# A nanobody against a rhodanese domain-containing protein

The surface we are looking at belongs to a rhodanese domain-containing protein. It takes in the end of a helix, the loop that follows it and two neighbouring loops, with prolines set among charged side chains.

Here is the target: MPQTITKGYKALLAEAEAVVETLSVDQAQALLGRDDVVFVDLRDPRELEREGRMPEAFHCPRGMLEFWIDPESPYAKPVFQQDKRFVFFCAGGWRSALAAKAAQEMGLKPVAHMAGGFGAWKKAGAPFDAAEPRDPASKATA

And here is the starting nanobody, our binder: DVQLQASGGGSVQAGGSLRLSCVASQNIDSFSSIGWYRQVPGSQRERVALIIKDRIYYAGSVEGRFTISRDNAKNSIYLQMNNLKPEDSAVYYCRAARRREYWGQGTQVTVSS

A model of the two together, with the target as the first chain:
Amino acid sequence: MPQTITKGYKALLAEAEAVVETLSVDQAQALLGRDDVVFVDLRDPRELEREGRMPEAFHCPRGMLEFWIDPESPYAKPVFQQDKRFVFFCAGGWRSALAAKAAQEMGLKPVAHMAGGFGAWKKAGAPFDAAEPRDPASKATA
Amino acid sequence: DVQLQASGGGSVQAGGSLRLSCVASQNIDSFSSIGWYRQVPGSQRERVALIIKDRIYYAGSVEGRFTISRDNAKNSIYLQMNNLKPEDSAVYYCRAARRREYWGQGTQVTVSS
Repeated sequence: MPQTITKGYKALLAEAEAVVETLSVDQAQALLGRDDVVFVDLRDPRELEREGRMPEAFHCPRGMLEFWIDPESPYAKPVFQQDKRFVFFCAGGWRSALAAKAAQEMGLKPVAHMAGGFGAWKKAGAPFDAAEPRDPASKATA
Repeated sequence: DVQLQASGGGSVQAGGSLRLSCVASQNIDSFSSIGWYRQVPGSQRERVALIIKDRIYYAGSVEGRFTISRDNAKNSIYLQMNNLKPEDSAVYYCRAARRREYWGQGTQVTVSS
């Protein structure tokens, strides 16, 4: 028999949402362009290539996050060694809720996550950099 | 503290043009985001045009008709508005942001049909 999962993803999301600051897209848009705020894009690289990017967001795939935050890690990134507010997002808000909780537990503060993720960002008409169309002929001439 | 002074609004007939100006009390090079927003009574402020670093973003409703620009020597931000429509009537606000955001006082644009 496969292992019994006794705590599902809905329970984990509920726990994260209970302790993490959550911003709406409107609240997050108001922070765009501030130099004391770092937007962190937790999506997979293929999602950025397909769906586009938020202006000036730092890309940190969810799987690397803890190792990029911790200054004792050989993979530490200077962006996380700043006295700034971090706003995490992903495609829909699930990964970013869980990630923000994990980052808070490591001591990365203040951190928030954006509800609805990049999907809601685009639906709201917020500014973004469109994905470049993939065209093998066009890419070959570059 | 940073102060922004918006001007250049007025009344114009549909199809006309206006140029809005916003003068900052400090060097606008220090801001990572500068732009123009507009608001009609009873609605939320909406983005019209935004410069983030060296990238420019327009609302779809104004793309191709409006042009945002800056003159760092004059600490000024401009919005050239061409082919104006009655739907463009609003109070226009300039915004600059770095560690916090700053707003101009607004300038009224009225486009008559």

Numbering is sequential along each chain and follows no antibody scheme. Every structure and every change in binding here is computed, not measured.

At the outset, the binder's CDR1 lies against target G33, and CDR3 runs along target A30 to D36. CDR2 reaches target L32, P55, E56, P127 and D129, while framework R47 meets target G125 and P127. Each candidate is made from the running best, which for now is the starting design.

## CDR3 and the loop around target R34

We begin with R99S. This binder arginine rests against target D36, and its backbone hydrogen-bonds to target R34 and D35. For this binder, the substitution is predicted to hinder binding, so we drop it. The serine variant cannot be placed reliably; perhaps a larger side chain helps support the loop.

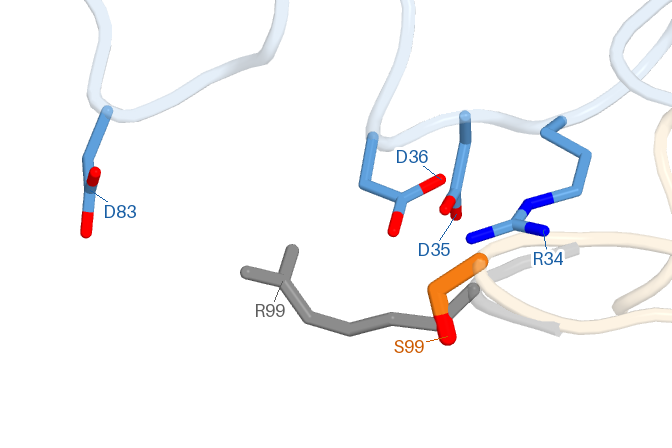
R99S is overlaid on the earlier pose near target R34, D35 and D36, with the old side chain gray, the new one orange and target residues blue. The close-ups each come from a single predicted structure, whose polar contacts are dashed; the text counts only contacts that most of the models share.

Next door is R100K, at an arginine that only grazes target R34. Carrying it, the binder is expected to bind much like the running best, which stays. Lysine grazes the same residue, suggesting that either positive side chain will do.

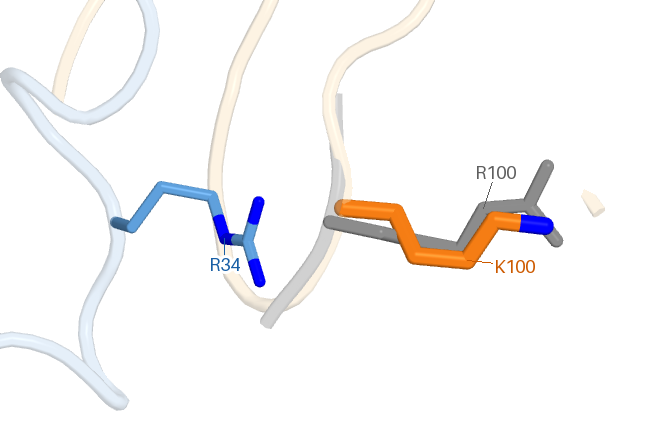
R100K is shown beside target R34.

E101G removes a glutamate that lightly brushes target A30 and R34. It yields a binder predicted to grip far less firmly than the running best, with no dependable pose. Such faint contacts don't explain the loss, though the negative charge may attract target R34 from a distance, and glycine may loosen the loop.

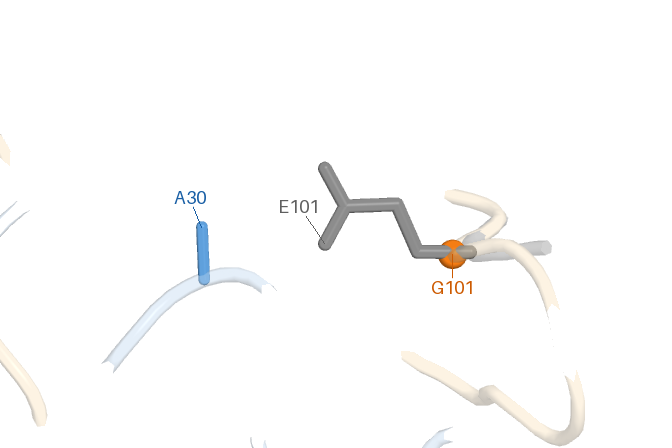
E101G is overlaid on the earlier pose near target A30.

## Across the CDRs, from target G33 to the prolines

Now take Y57I with A97Q. In CDR2, Y57 lies against target P55, P127 and D129 and hydrogen-bonds to that aspartate; in CDR3, A97 skims target G33 and R34. The binder bearing both is modelled to engage far less tightly than the running best, and its placement is uncertain. Losing the ring and hydroxyl could be responsible, as could crowding at position 97.

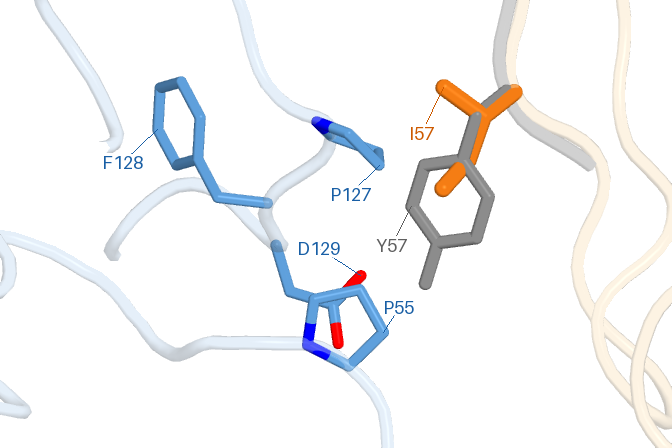
Y57I is overlaid on the earlier pose among target P55, P127, F128 and D129.

In CDR1 we pair S33A with I34V. Binder S33 sits against target G33, while I34 makes no lasting target contact. If this candidate is tested, it should come out ahead of the running best, so both substitutions carry forward. Binder A33 still meets the glycine, and V34 still has no steady partner. A methyl may suit that spot better than a hydroxyl, or valine may settle the loop; we cannot separate them.

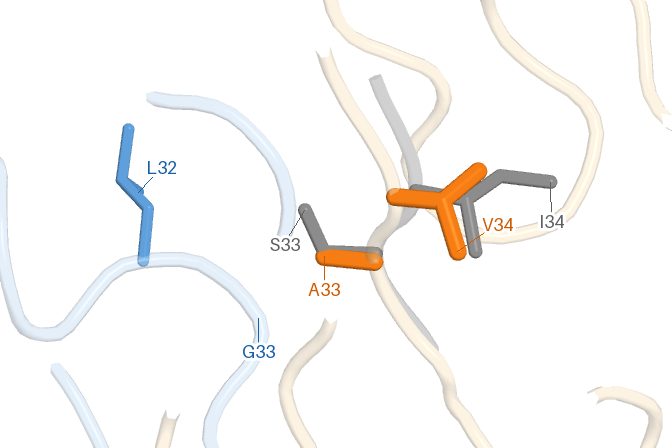
S33A and I34V are shown with target L32 and G33.

In CDR2 comes I52F with R55K. Binder I52 nestles against target P55 and E56, and binder R55 forms a salt bridge with target D129. With this pair, predicted binding is essentially unaffected, and the running best stands. Lysine keeps the bridge, while phenylalanine keeps both contacts and adds target G33. Elsewhere, binder L50 gains contact with target P127 and binder A97 with target G33, but binder K53 loses a salt bridge to target E56. The gains and the loss may cancel.

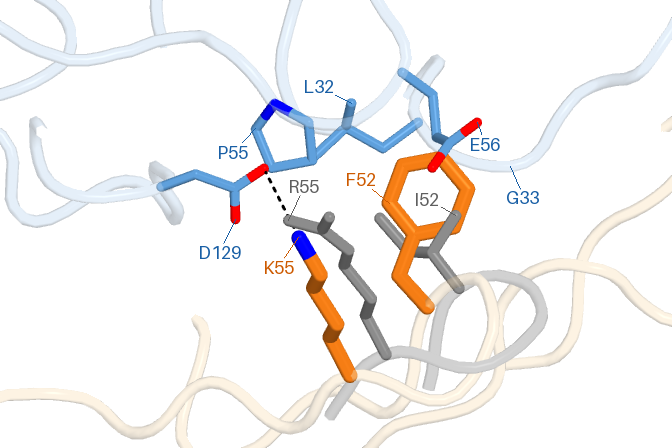
I52F and R55K are shown with target L32, G33, P55, E56 and D129.

## CDR3 and the end of the target helix

E101D shortens the glutamate that brushes target A30 and R34 by one carbon. For this binder, the substitution is predicted to help binding greatly, and it joins the running best. Aspartate makes a salt bridge with target R34. The charge is unchanged, so the likely reason is geometry: a shorter, less flexible side chain holds its carboxylate where the arginine can meet it.

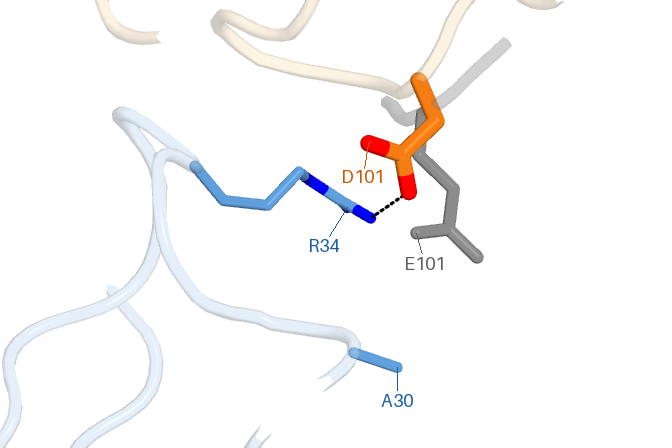
E101D is shown with target A30 and R34.

R95I replaces an arginine that now hydrogen-bonds to the backbone of target A30 and L32. Carrying it, the binder is computed to bind far worse than the running best. No clear pose emerges. Arginine can donate hydrogen bonds to exposed carbonyls at a helix end, and isoleucine's side chain cannot, which probably accounts for the loss.

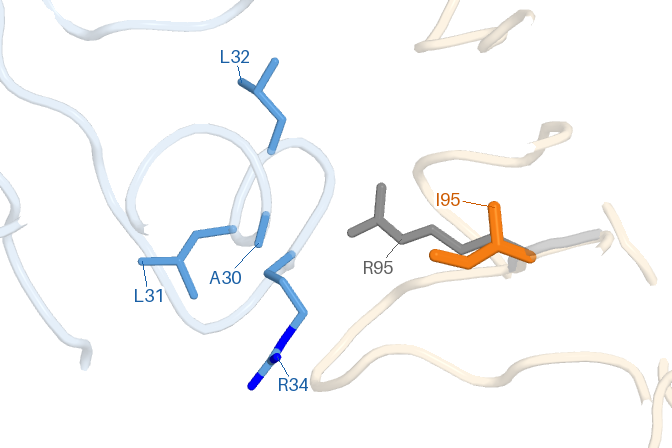
R95I is overlaid on the earlier pose near target A30, L31, L32 and R34.

D101S puts a hydroxyl in place of the carboxylate paired with target R34. The resulting binder should grip far less firmly than the running best, according to the prediction. Serine finds no stable contact, and binder R99 loses its backbone hydrogen bond to target R34. The salt bridge may therefore also steady the neighbouring backbone.

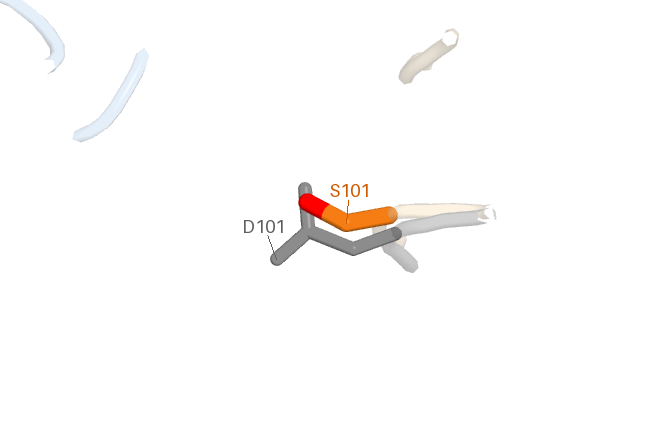
D101S is shown with the old binder overlaid on the new pose and no target residue near enough to draw.

Then we combine R100K and D101K, where the arginine grazes target R34 and the aspartate bridges to it. This binder is predicted to engage far less tightly than the running best. It sits differently, with K100 lacking a steady contact and K101 just reaching target E56. Since R100K alone made little difference earlier, repulsion between binder K101 and target R34 is the likelier cause.

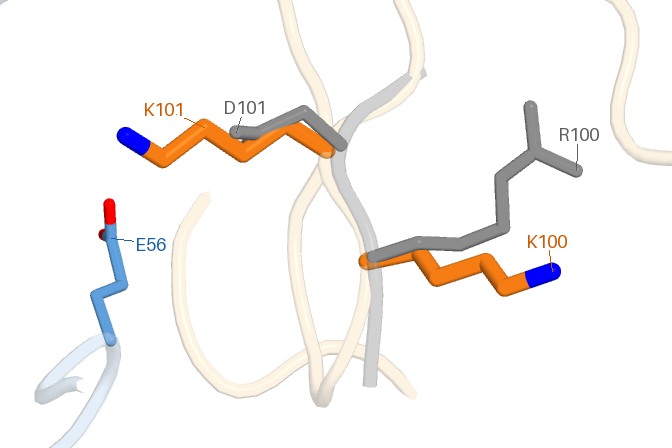
D101K and R100K are shown with target E56, the old binder overlaid on the new pose.

## CDR2 and CDR3 on neighbouring target loops

I52E changes the isoleucine lying against target P55 and E56. If tested, this candidate should come out far behind the running best. We have no trustworthy pose, but an acid would plausibly repel target E56 and make a poor partner for the proline ring.

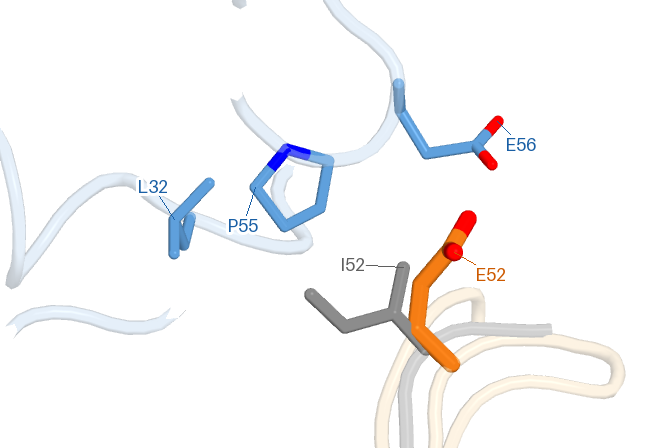
I52E is overlaid on the earlier pose near target L32, P55 and E56.

I52K with R55N puts a positive charge at that same contact and replaces the arginine bridging to target D129. Here, predicted binding suffers badly. The new contacts are uncertain, and the cost could come from burying a charge, losing the bridge, or both.

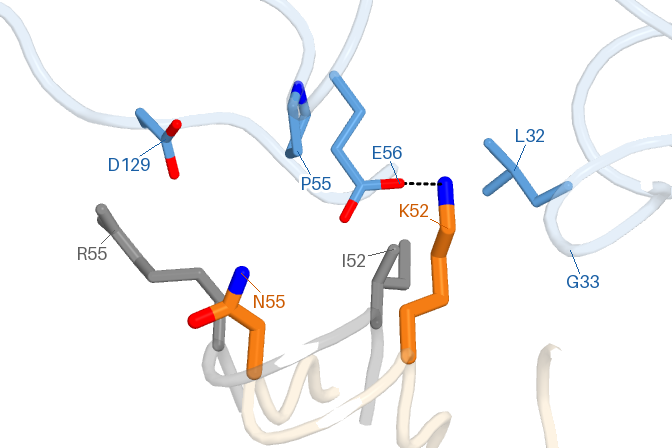
I52K and R55N are shown with target L32, G33, P55, E56 and D129.

Back in CDR3, R99H changes a residue whose backbone hydrogen-bonds to target R34. For this binder, the substitution is computed to be about neutral, so arginine stays. Histidine's backbone bonds to both target R34 and D35. These bonds need no arginine, although the earlier serine result suggests that side-chain size still matters.

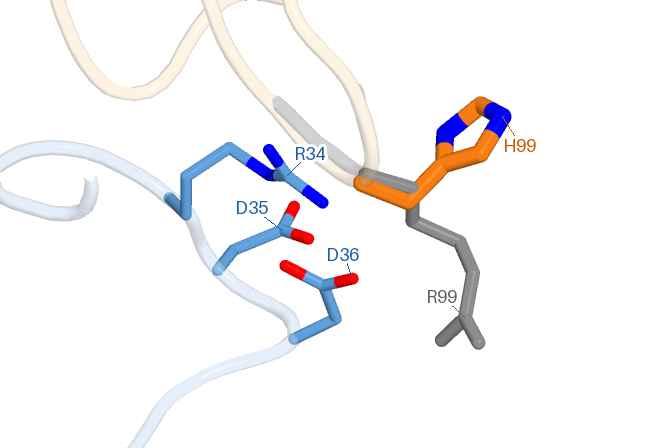
R99H is shown with target R34, D35 and D36.

I52V with A97L trims the side chain on target P55 and E56 and enlarges the one skimming target G33 and R34. Carrying both, the binder is expected to bind far worse than the running best. It finds no convincing placement. A gap at one site and crowding at the other are both possible.

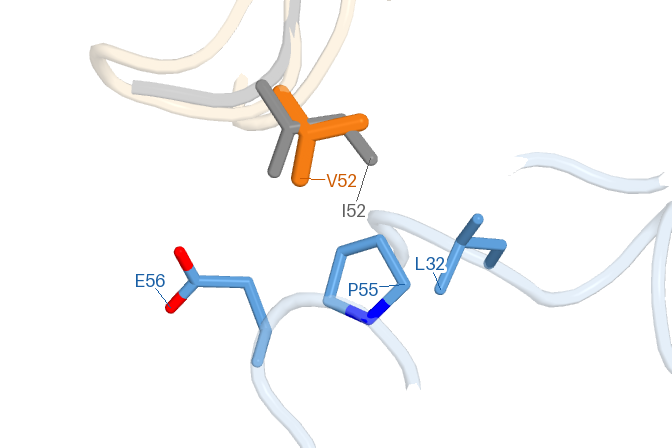
I52V, from the paired substitution, is shown with target L32, P55 and E56.

Now consider I52V alone, at the same contact with target P55 and E56. It yields a binder modelled to grip less firmly than the running best. Valine only brushes target L32 and E56, apparently too short to reach the proline. The pair fared worse still, so A97L probably adds a cost of its own.

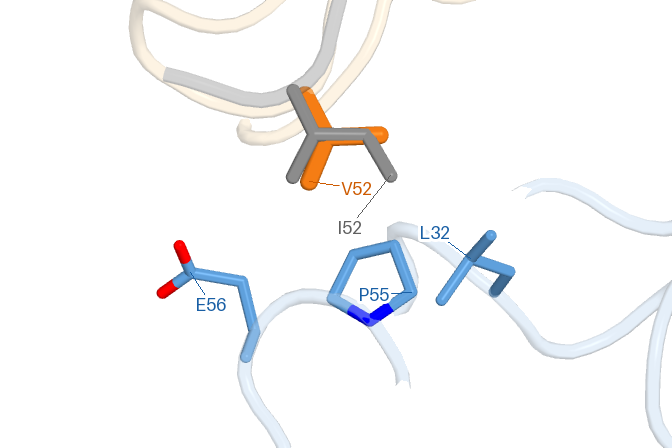
I52V alone is shown with target L32, P55 and E56.

In CDR3, R98Y comes with D101Q. Binder R98 shares a backbone-to-backbone hydrogen bond with target D35, and D101 bridges to target R34. The binder bearing both is predicted to engage far less tightly than the running best, and its pose is unresolved. Losing the negative charge fits the other results at position 101, but tyrosine may contribute too.

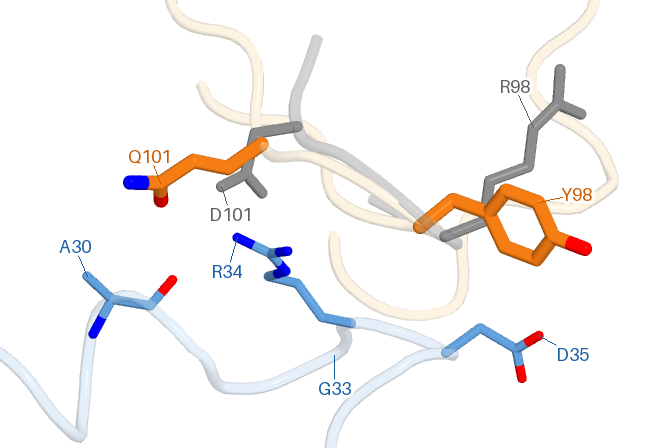
R98Y and D101Q are shown with target A30, G33, R34 and D35.

## The whole interface

The best design overall carries S33A, I34V and E101D. It is predicted to bind far better than the starting nanobody, through a confidently modelled interface.

Here is its sequence: DVQLQASGGGSVQAGGSLRLSCVASQNIDSFSAVGWYRQVPGSQRERVALIIKDRIYYAGSVEGRFTISRDNAKNSIYLQMNNLKPEDSAVYYCRAARRRDYWGQGTQVTVSS

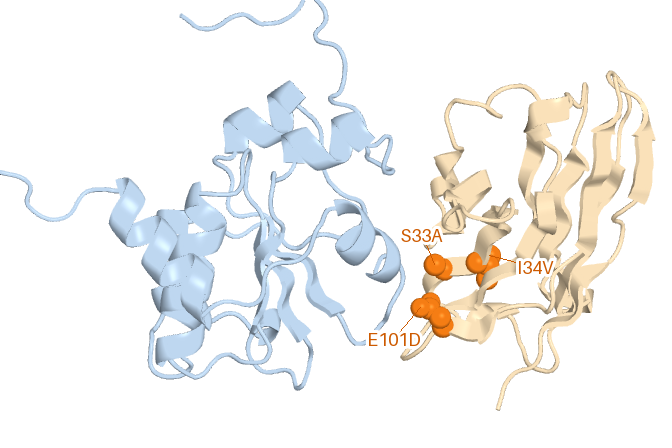
The final complex shows the target in pale blue and the binder in pale orange, with the side chains changed by S33A, I34V and E101D as orange spheres.

So what does this target want? In CDR3, the predictions favor aspartate at 101 to pair with target R34, and arginine at 95 to bond to the backbone of target A30 and L32. Binder positions 98 and 99 add backbone hydrogen bonds, with histidine tolerated at 99 and lysine at 100. In CDR1, A33 and V34 are favored as a pair.

In CDR2, the predictions favor a sizeable hydrophobic side chain at 52, against target P55 and E56. They also support keeping tyrosine at 57 and a positive residue at 55, both facing target D129, though neither was changed alone. Binder K53 bridges to target E56, and framework R47 holds target G125 and P127, but their importance is untested.

The predictions argue against a neutral or positive residue at binder position 101, isoleucine at 95, serine at 99, and a smaller or acidic side chain at 52. With less certainty, they also argue against lysine at 52 and added bulk at 97.